# Side-chain replacements in an antibody Fv against a thioesterase domain

The starting design is an antibody Fv modelled against the strands and adjoining loops of a thioesterase domain-containing protein from Eggerthellaceae.

Target sequence: MFYERIGAKFVEIDEDHAVLLTPVVDDMLQPDGILHGGMSAYLAESTANNAAKYKAPDGVRVVGLELTSTHLLPVELGDTIRSIATPVRRGGKIQVWKVEQYRESDGQLFNVSQLTTYTKRMA

Starting design: VH: QITLKESGPTLVKPTQTLTLTCTFSGFSLSKDAVTVSWIRQPPGKALEWLASIYINDINFNNPSLKSRLTVTKDTSKNQVVLTMTNMDPVDTATYYCARIRDFPSGSRFFAIWGQGTLVTVSS VL: DIQMTQSPSSLSTSVGDRVTITCRASQDINKKLAWYQQKPGKAPKLLIYAASSLQSGVASRFSGSGSGTDFTFTISSLQPEDVATYFCQQDLGYPFTFGQGTKLEIK

The predicted pose of the binder on its target:
């Protein structure tokens, strides 16, 4: 997965949350030299989607339907992103997950996302 | 039953390097993502956080001690190792390892502690 | 760094009394606060996390409240086994910092 190639690592994952840590490296920056908002969104979706798949039965696929992101603060090169996914609702077909992203350097919340997923049986 | 145990020297001379080992029972560092922290307590004083390690490439040191601290995981031995250089009598303290965990509330706390080991720094 | 200031530094009271300990953060930490109990020669034991959530296996006479910068820890009815030092800890960000502690004794 692309997030693994940039050094992201799940440090906690279970039925009711997931935590992804990601060092901010040069390739993640936008032209002004801060973290690209699209990278925040990518990491938020990756965190929530993996949480939604946790202990999913064989033969199902959990796919993202809708992602929203609200970017609150900049993130600098060399910081670490702490992405935390928690469930809003876990239905049989539809799941809704909230993702909060914090700067490890000072603990500040810099992005909030919501992911809606759909569970599809692979026949 | 998850337990942690600190081991290493109890007496160190000024300028020497301290190496402490935290050994885990009841879970595996090679199979489970577990975040481990080192905390110290000088006699009669407040606890001081030293470092946390998620993986060897994602770790954090207390800025006041940054250049003196190295923390590594040895997953094959189920151990975390703290190295602290240039010891001084003011570093005399009980040293603890603890498991930090992220909960759905975004809280990080030390629910499981080792028994602690007193390290005295004197000539 | 976020400084955590506890008061009082020590407290002596009677079995059955209500005990109140306060902790103030040097900046807004929302509810990112934990309370620990430490007995002499022992490691700290977690009592409260997220300012007000009781850790599993901890007696219901212990409670916490607050948000932002001002936090309160309460023992509703002091028991003999509650003699210890109590610490707050912020978990907003690194470095994690602890209060100086409150030594609780029985008269």
């Amino acid at each position: 997965m692309f997030y693994e190639r940039i050094g992201a690592k799940f440090v906690e994952i279970d039925e009711d949350h997931a935590v992804l840590l990601t060092p901010v490296v040069d390739d993640m920056l936008q032209p002004d030299g801060i973290l690209h908002g699209g990278m925040s969104a990518y990491l938020a979706e990756s965190t929530a989607n993996n949480a939604a798949k946790y202990k999913a039965p064989d033969g199902v696929r959990v796919v993202g339907l809708e992602l929203t992101s609200t970017h609150l603060l900049p993130v600098e090169l060399g910081d670490t992103i702490r992405s935390i996914a928690t469930p809003v609702r876990r239905g049989g077909k539809i799941q809704v997950w909230k993702v909060e992203q914090y700067r490890e350097s000072d603990g500040q919340l810099f992005n909030v996302s919501q992911l809606t997923t759909y569970t599809k049986r692979m026949a | 039953q998850i337990t942690l145990k600190e081991s290493g020297p109890t007496l160190v001379k000024p300028t020497q390097t301290l190496t402490l080992t935290c050994t885990f029972s009841g879970f595996s560092l090679s199979k489970d993502a577990v975040t481990v922290s080192w905390i110290r307590q000088p006699p009669g004083k407040a606890l001081e956080w030293l470092a946390s390690i998620y993986i060897n490439d994602i770790n954090f040191n207390n800025p006041s001690l940054k250049s003196r601290l190295t923390v590594t995981k040895d997953t094959s031995k189920n151990q975390v190792v703290l190295t602290m250089t240039n010891m001084d009598p003011v570093d005399t303290a009980t040293y603890y390892c603890a498991r930090i965990r992220d909960f759905p509330s975004g809280s990080r706390f030390f629910a499981i502690w080792g028994q602690g080991t007193l390290v005295t720094v004197s000539s | 760094d976020i400084q955590m200031t506890q008061s009082p530094s020590s407290l002596s009271t009677s079995v059955g009394d209500r005990v109140t300990i306060t902790c103030r953060a040097s900046q807004d930490i929302n509810k990112k606060l934990a309370w620990y109990q430490q007995k002499p020669g022992k490691a700290p034991k977690l009592l409260i996390y997220a300012a007000s959530s009781l850790q599993s296996g901890v007696a219901s006479r212990f409670s916490g409240s607050g948000s932002g910068t001002d936090f309160t820890f309460t023992i509703s009815s002091l028991q003999p086994e509650d003699v210890a030092t109590y610490f707050c800890q912020q978990d907003l960000g690194y470095p994690f910092t602890f209060g100086q502690g409150t030594k609780l004794e029985i008269k």

Numbering is sequential along each chain and follows no antibody scheme. All structures and effects described here are predictions, untested by experiment.

Heavy-chain CDR-H2 lays Y54, I55 and I58 across target K9, V11, L21 and P23, with its F60 against target T80 and E104. CDR-H3 supplies salt bridges: heavy-chain R101 to target E12 and D14, D102 to target R82, and R108 to target E104. Light-chain L92 and Y94 rest on a target loop, at G107 and E104 respectively.

Each variant is made from, and compared with, the best design so far, called the template.

## Light-chain G93K

Light-chain G93K is predicted to be beneficial. The glycine in CDR-L3 has no consistent contact with the target, whereas lysine lies against target D106. The added packing, perhaps helped by a positive charge near an acidic loop, may outweigh the accompanying loss of packing between heavy-chain D102 and target R82. This variant becomes the template.

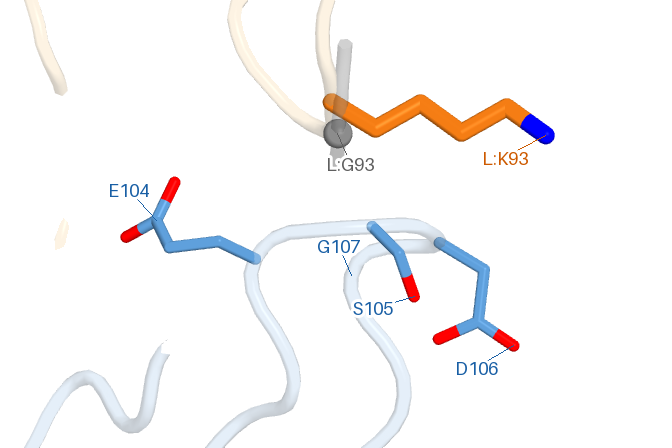
Light-chain G93K beside target E104, S105, D106 and G107, with the old side chain gray, the new one orange and target residues blue. Only one of the repeated predictions is pictured each time, with dashes for its possible hydrogen bonds; a bond that most other predictions lack is treated as absent in the text.

## Heavy-chain G106I

The heavy-chain G106I variant underperforms badly in silico. Glycine in CDR-H3 only grazes target I84, and with isoleucine the Fv cannot be placed reliably. A branched side chain may not fit here, or the loop may need backbone angles that glycine adopts more easily. The template keeps glycine.

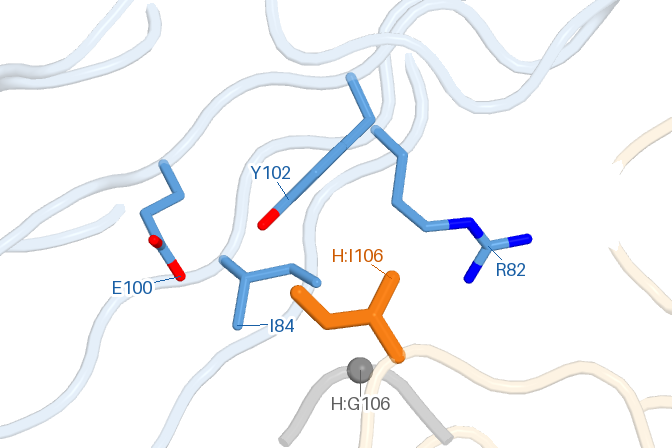
Heavy-chain G106I with target R82, I84, E100 and Y102.

## Heavy-chain R108L

With heavy-chain R108L, the Fv is far less likely to bind, by the model. This CDR-H3 arginine forms a salt bridge with target E104 and lies against target R82 despite their like charges. Leucine yields no dependable complex, suggesting that the salt bridge is worth more than relief from repulsion. Arginine stays.

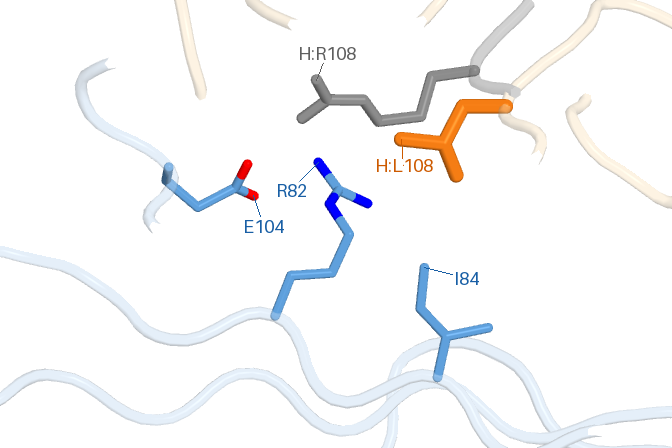
Heavy-chain R108L with target R82, I84 and E104.

## Light-chain K93W

Light-chain K93W comes out far behind in the prediction. Lysine rests against target D106, but tryptophan leaves the binding arrangement uncertain. Since both glycine and lysine are accommodated, a large, rigid ring probably suits this polar loop poorly. Lysine is retained.

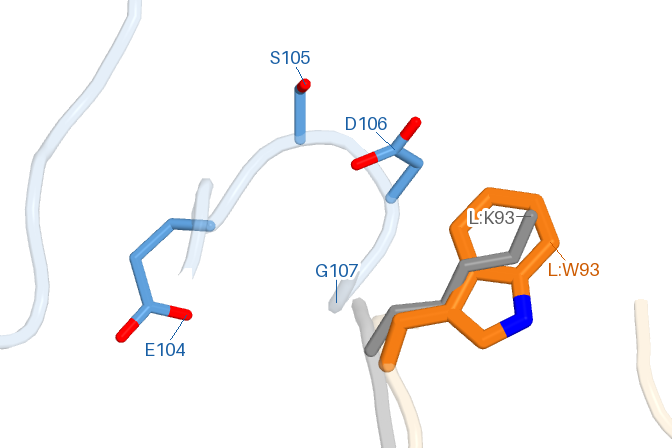
Light-chain K93W beside target E104, S105, D106 and G107.

## Heavy-chain I100L

The heavy-chain I100L variant outperforms the template by a wide margin in silico. Isoleucine makes no lasting target contact, and leucine merely brushes target E12, so contacts do not explain the gain. Moving the side-chain branch away from the backbone might help CDR-H3 settle into shape. The replacement is carried forward.

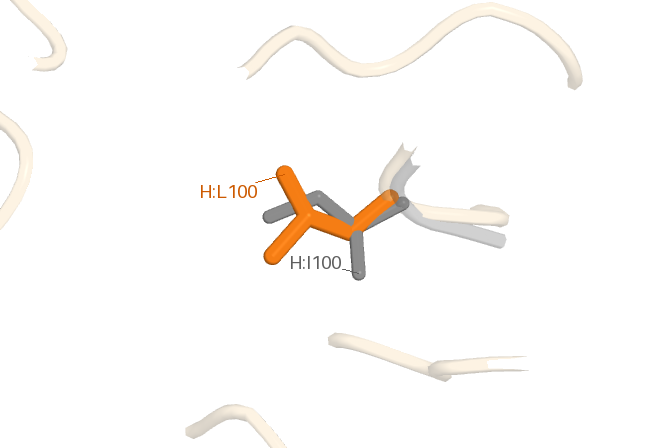
Heavy-chain I100L, with no target residue near enough to be drawn.

## Heavy-chain A33P

Heavy-chain A33P is predicted to be neutral. Alanine and proline both sit against V11 on a target strand. This CDR-H1 position apparently tolerates a more constrained backbone without profiting from it, and the template keeps alanine.

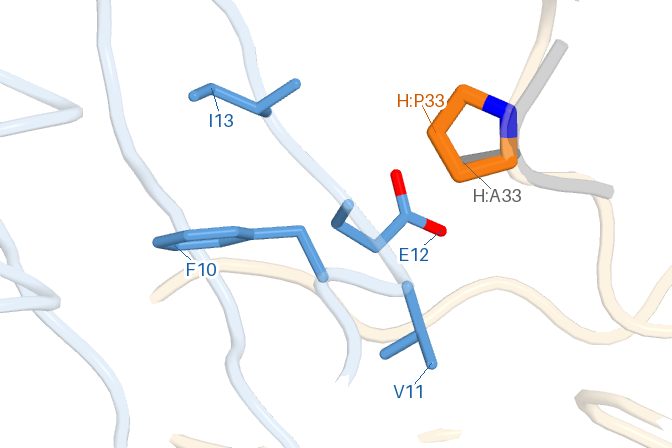
Heavy-chain A33P with target F10, V11, E12 and I13.

## Light-chain Y94H

The prediction puts light-chain Y94H about level with the template. Tyrosine leans on target E104, while the smaller histidine hardly reaches it. Close packing from this position therefore seems to contribute little, at least when another polar ring takes its place. Tyrosine remains.

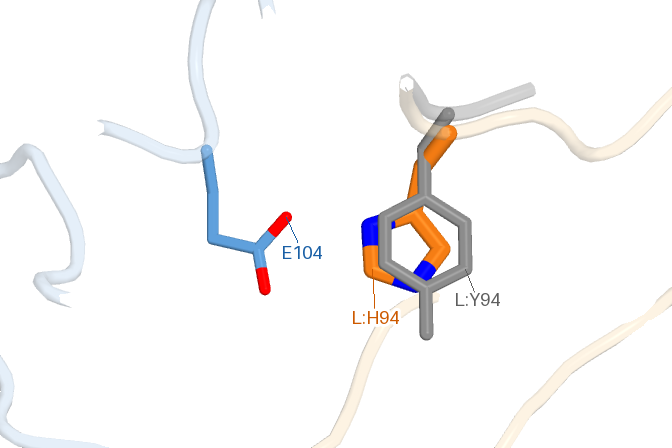
Light-chain Y94H beside target E104.

## Heavy-chain F103G

Heavy-chain F103G comes out ahead in the prediction. Phenylalanine only skims target H17, and glycine lightly touches both H17 and I84. The ring thus offers little interface packing, and removing it may let CDR-H3 fit more comfortably against the target strands. This variant becomes the template.

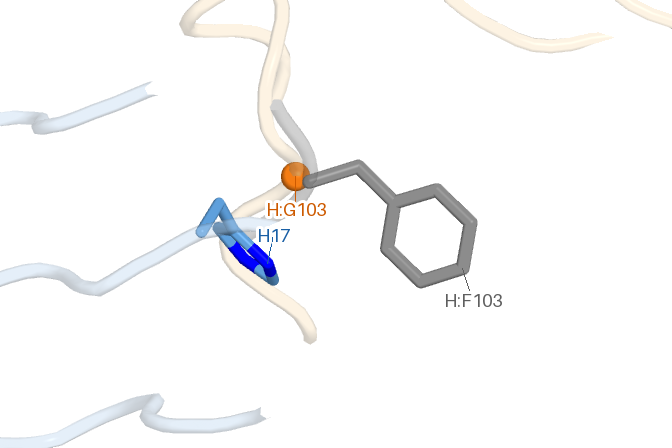
Heavy-chain F103G beside target H17.

## Light-chain L92H

Light-chain L92H is predicted to be deleterious. Histidine preserves leucine's contact with target G107 and adds a hydrogen bond to the backbone of target D106. Elsewhere, however, heavy-chain F60 and light-chain Y94 lose their packing against target E104, and light-chain K32 approaches the like-charged target R82. The new bond seems to come at the expense of the wider fit, so leucine stays.

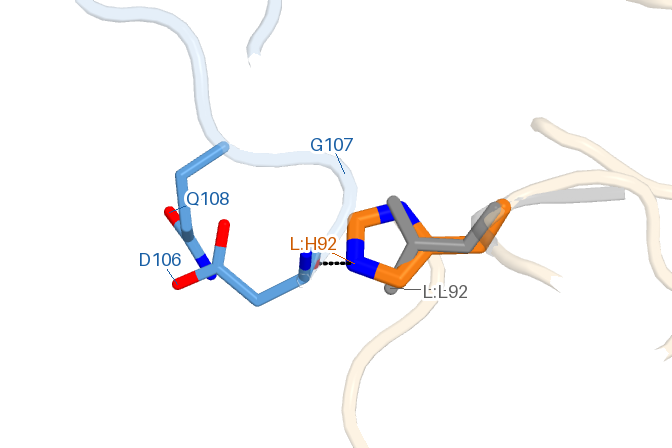
Light-chain L92H with target D106, G107 and Q108.

## Heavy-chain R108E

Reversing the charge with heavy-chain R108E makes binding much less likely, by the model. Arginine's pairing with target E104 gives way to a complex that cannot be modelled with confidence. Glutamate could in principle attract target R82, but it cannot replace the bridge to E104 and may repel that residue. The template is unchanged.

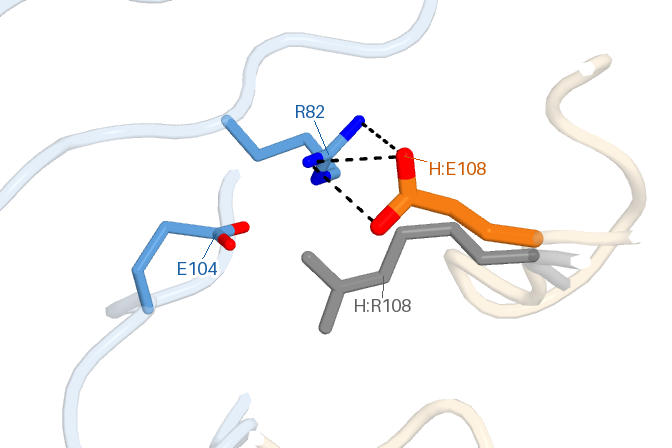
Heavy-chain R108E with target R82 and E104.

## Heavy-chain A33L

Heavy-chain A33L roughly matches the template in silico. In the current template, alanine only brushes target V11; leucine makes similarly faint contact with target F10 and V11. The extra hydrophobic bulk appears to find no snug site, and alanine is kept.

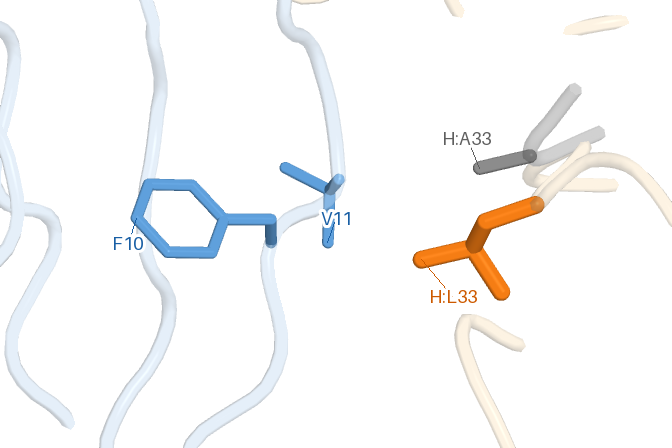
Heavy-chain A33L with target F10 and V11.

## Heavy-chain I58R

The heavy-chain I58R variant underperforms in silico. Isoleucine spans target K9, L21 and P23, whereas arginine retains only P23. Heavy-chain N56 gains a hydrogen bond to the backbone of target G7 and packing against target K9, but these apparently fail to make up for the lost nonpolar fit. Isoleucine is retained.

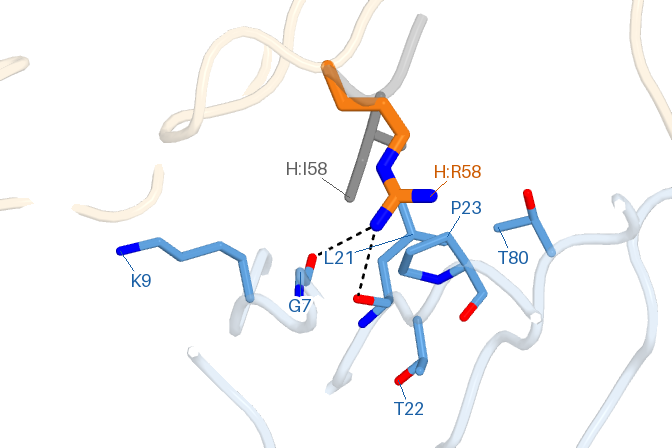
Heavy-chain I58R with target G7, K9, L21, T22, P23 and T80.

## Light-chain K32E

By the model, light-chain K32E leaves the Fv about as likely to bind as before. The CDR-L1 lysine just reaches target Y102, and glutamate has no persistent target contact. Tolerance of a charge reversal suggests a peripheral position. The template keeps lysine.

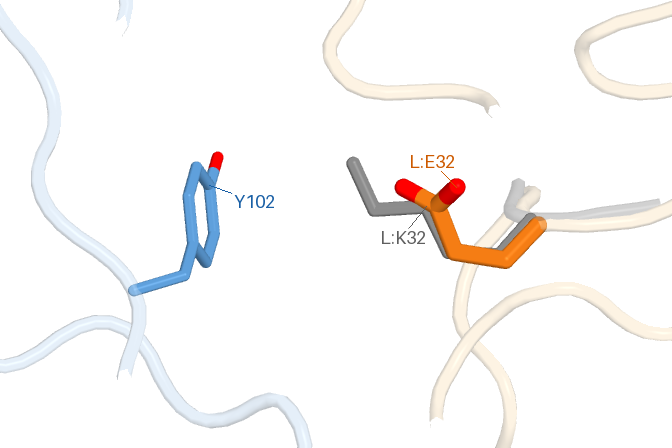
Light-chain K32E near target Y102.

## Heavy-chain R108V

Heavy-chain R108V is predicted to be strongly deleterious. Valine lacks the reach and charge with which arginine meets target R82 and E104, and no reliable placement emerges. Leucine, glutamate and valine all remove the ability to form a salt bridge with E104, a plausible common cause of their outcomes. Arginine again stays.

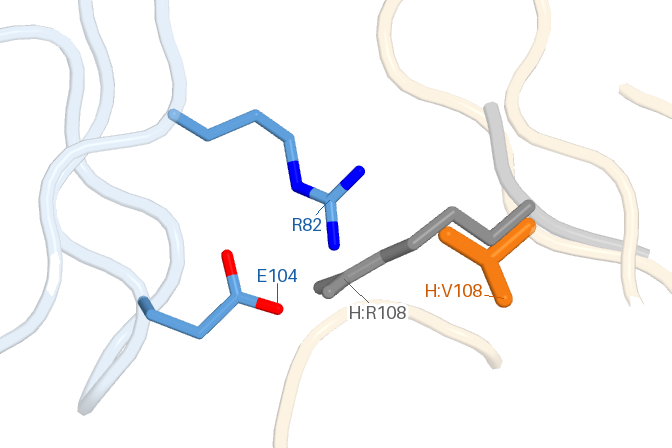
Heavy-chain R108V with target R82 and E104.

## Heavy-chain Y54F

Heavy-chain Y54F falls far behind in the prediction. Both rings cover target V11 and L21, so the local contacts do not account for the difference. Farther away, heavy-chain G106 loses the backbone hydrogen bond it makes to target R82 in the template, and heavy-chain F60 and light-chain Y94 no longer rest against target E104. The hydroxyl may help set the orientation of the Fv, although how is unclear. Tyrosine is kept.

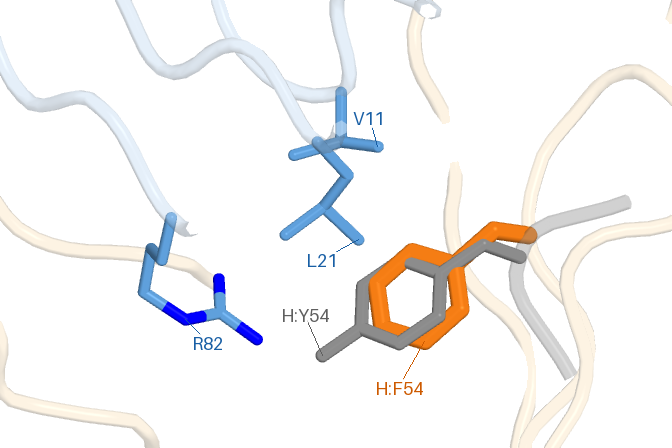
Heavy-chain Y54F with target V11, L21 and R82.

## Light-chain G93K with heavy-chain I100L and F103G

The best design of the series carries light-chain G93K with heavy-chain I100L and F103G. It far outperforms the starting design in silico, and its interface is modelled with confidence.

Final design: VH: QITLKESGPTLVKPTQTLTLTCTFSGFSLSKDAVTVSWIRQPPGKALEWLASIYINDINFNNPSLKSRLTVTKDTSKNQVVLTMTNMDPVDTATYYCARLRDGPSGSRFFAIWGQGTLVTVSS VL: DIQMTQSPSSLSTSVGDRVTITCRASQDINKKLAWYQQKPGKAPKLLIYAASSLQSGVASRFSGSGSGTDFTFTISSLQPEDVATYFCQQDLKYPFTFGQGTKLEIK

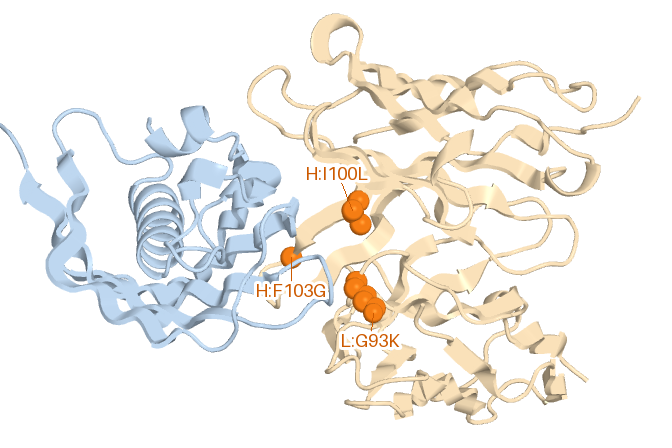
The final complex, with the target pale blue, the Fv pale orange and the side chains that differ from the start as orange spheres.

## What this target wants from a binder

The predictions favor nonpolar packing over target V11, L21 and P23, supplied by heavy-chain Y54, with its hydroxyl intact, and I58. Beside this patch they favor complementary charges: heavy-chain R101 for target E12, D102 for target R82, and R108 for target E104. Of these charged residues only R108 is varied, and every alternative tried is heavily disfavored.

Within CDR-H3, the model prefers leucine at heavy-chain position 100 and glycine at 103 and 106, probably for reasons of loop shape. Against target D106 and G107, it prefers a flexible lysine at light-chain 93 and leucine at 92. Heavy-chain 33 and light-chain 32 and 94 tolerate the replacements tried.

The predictions argue against added bulk at heavy-chain 106, a large ring at light-chain 93 and loss of the positive charge at heavy-chain 108. They also disfavor replacements such as heavy-chain I58R and light-chain L92H, which gain a hydrogen bond while giving up established packing.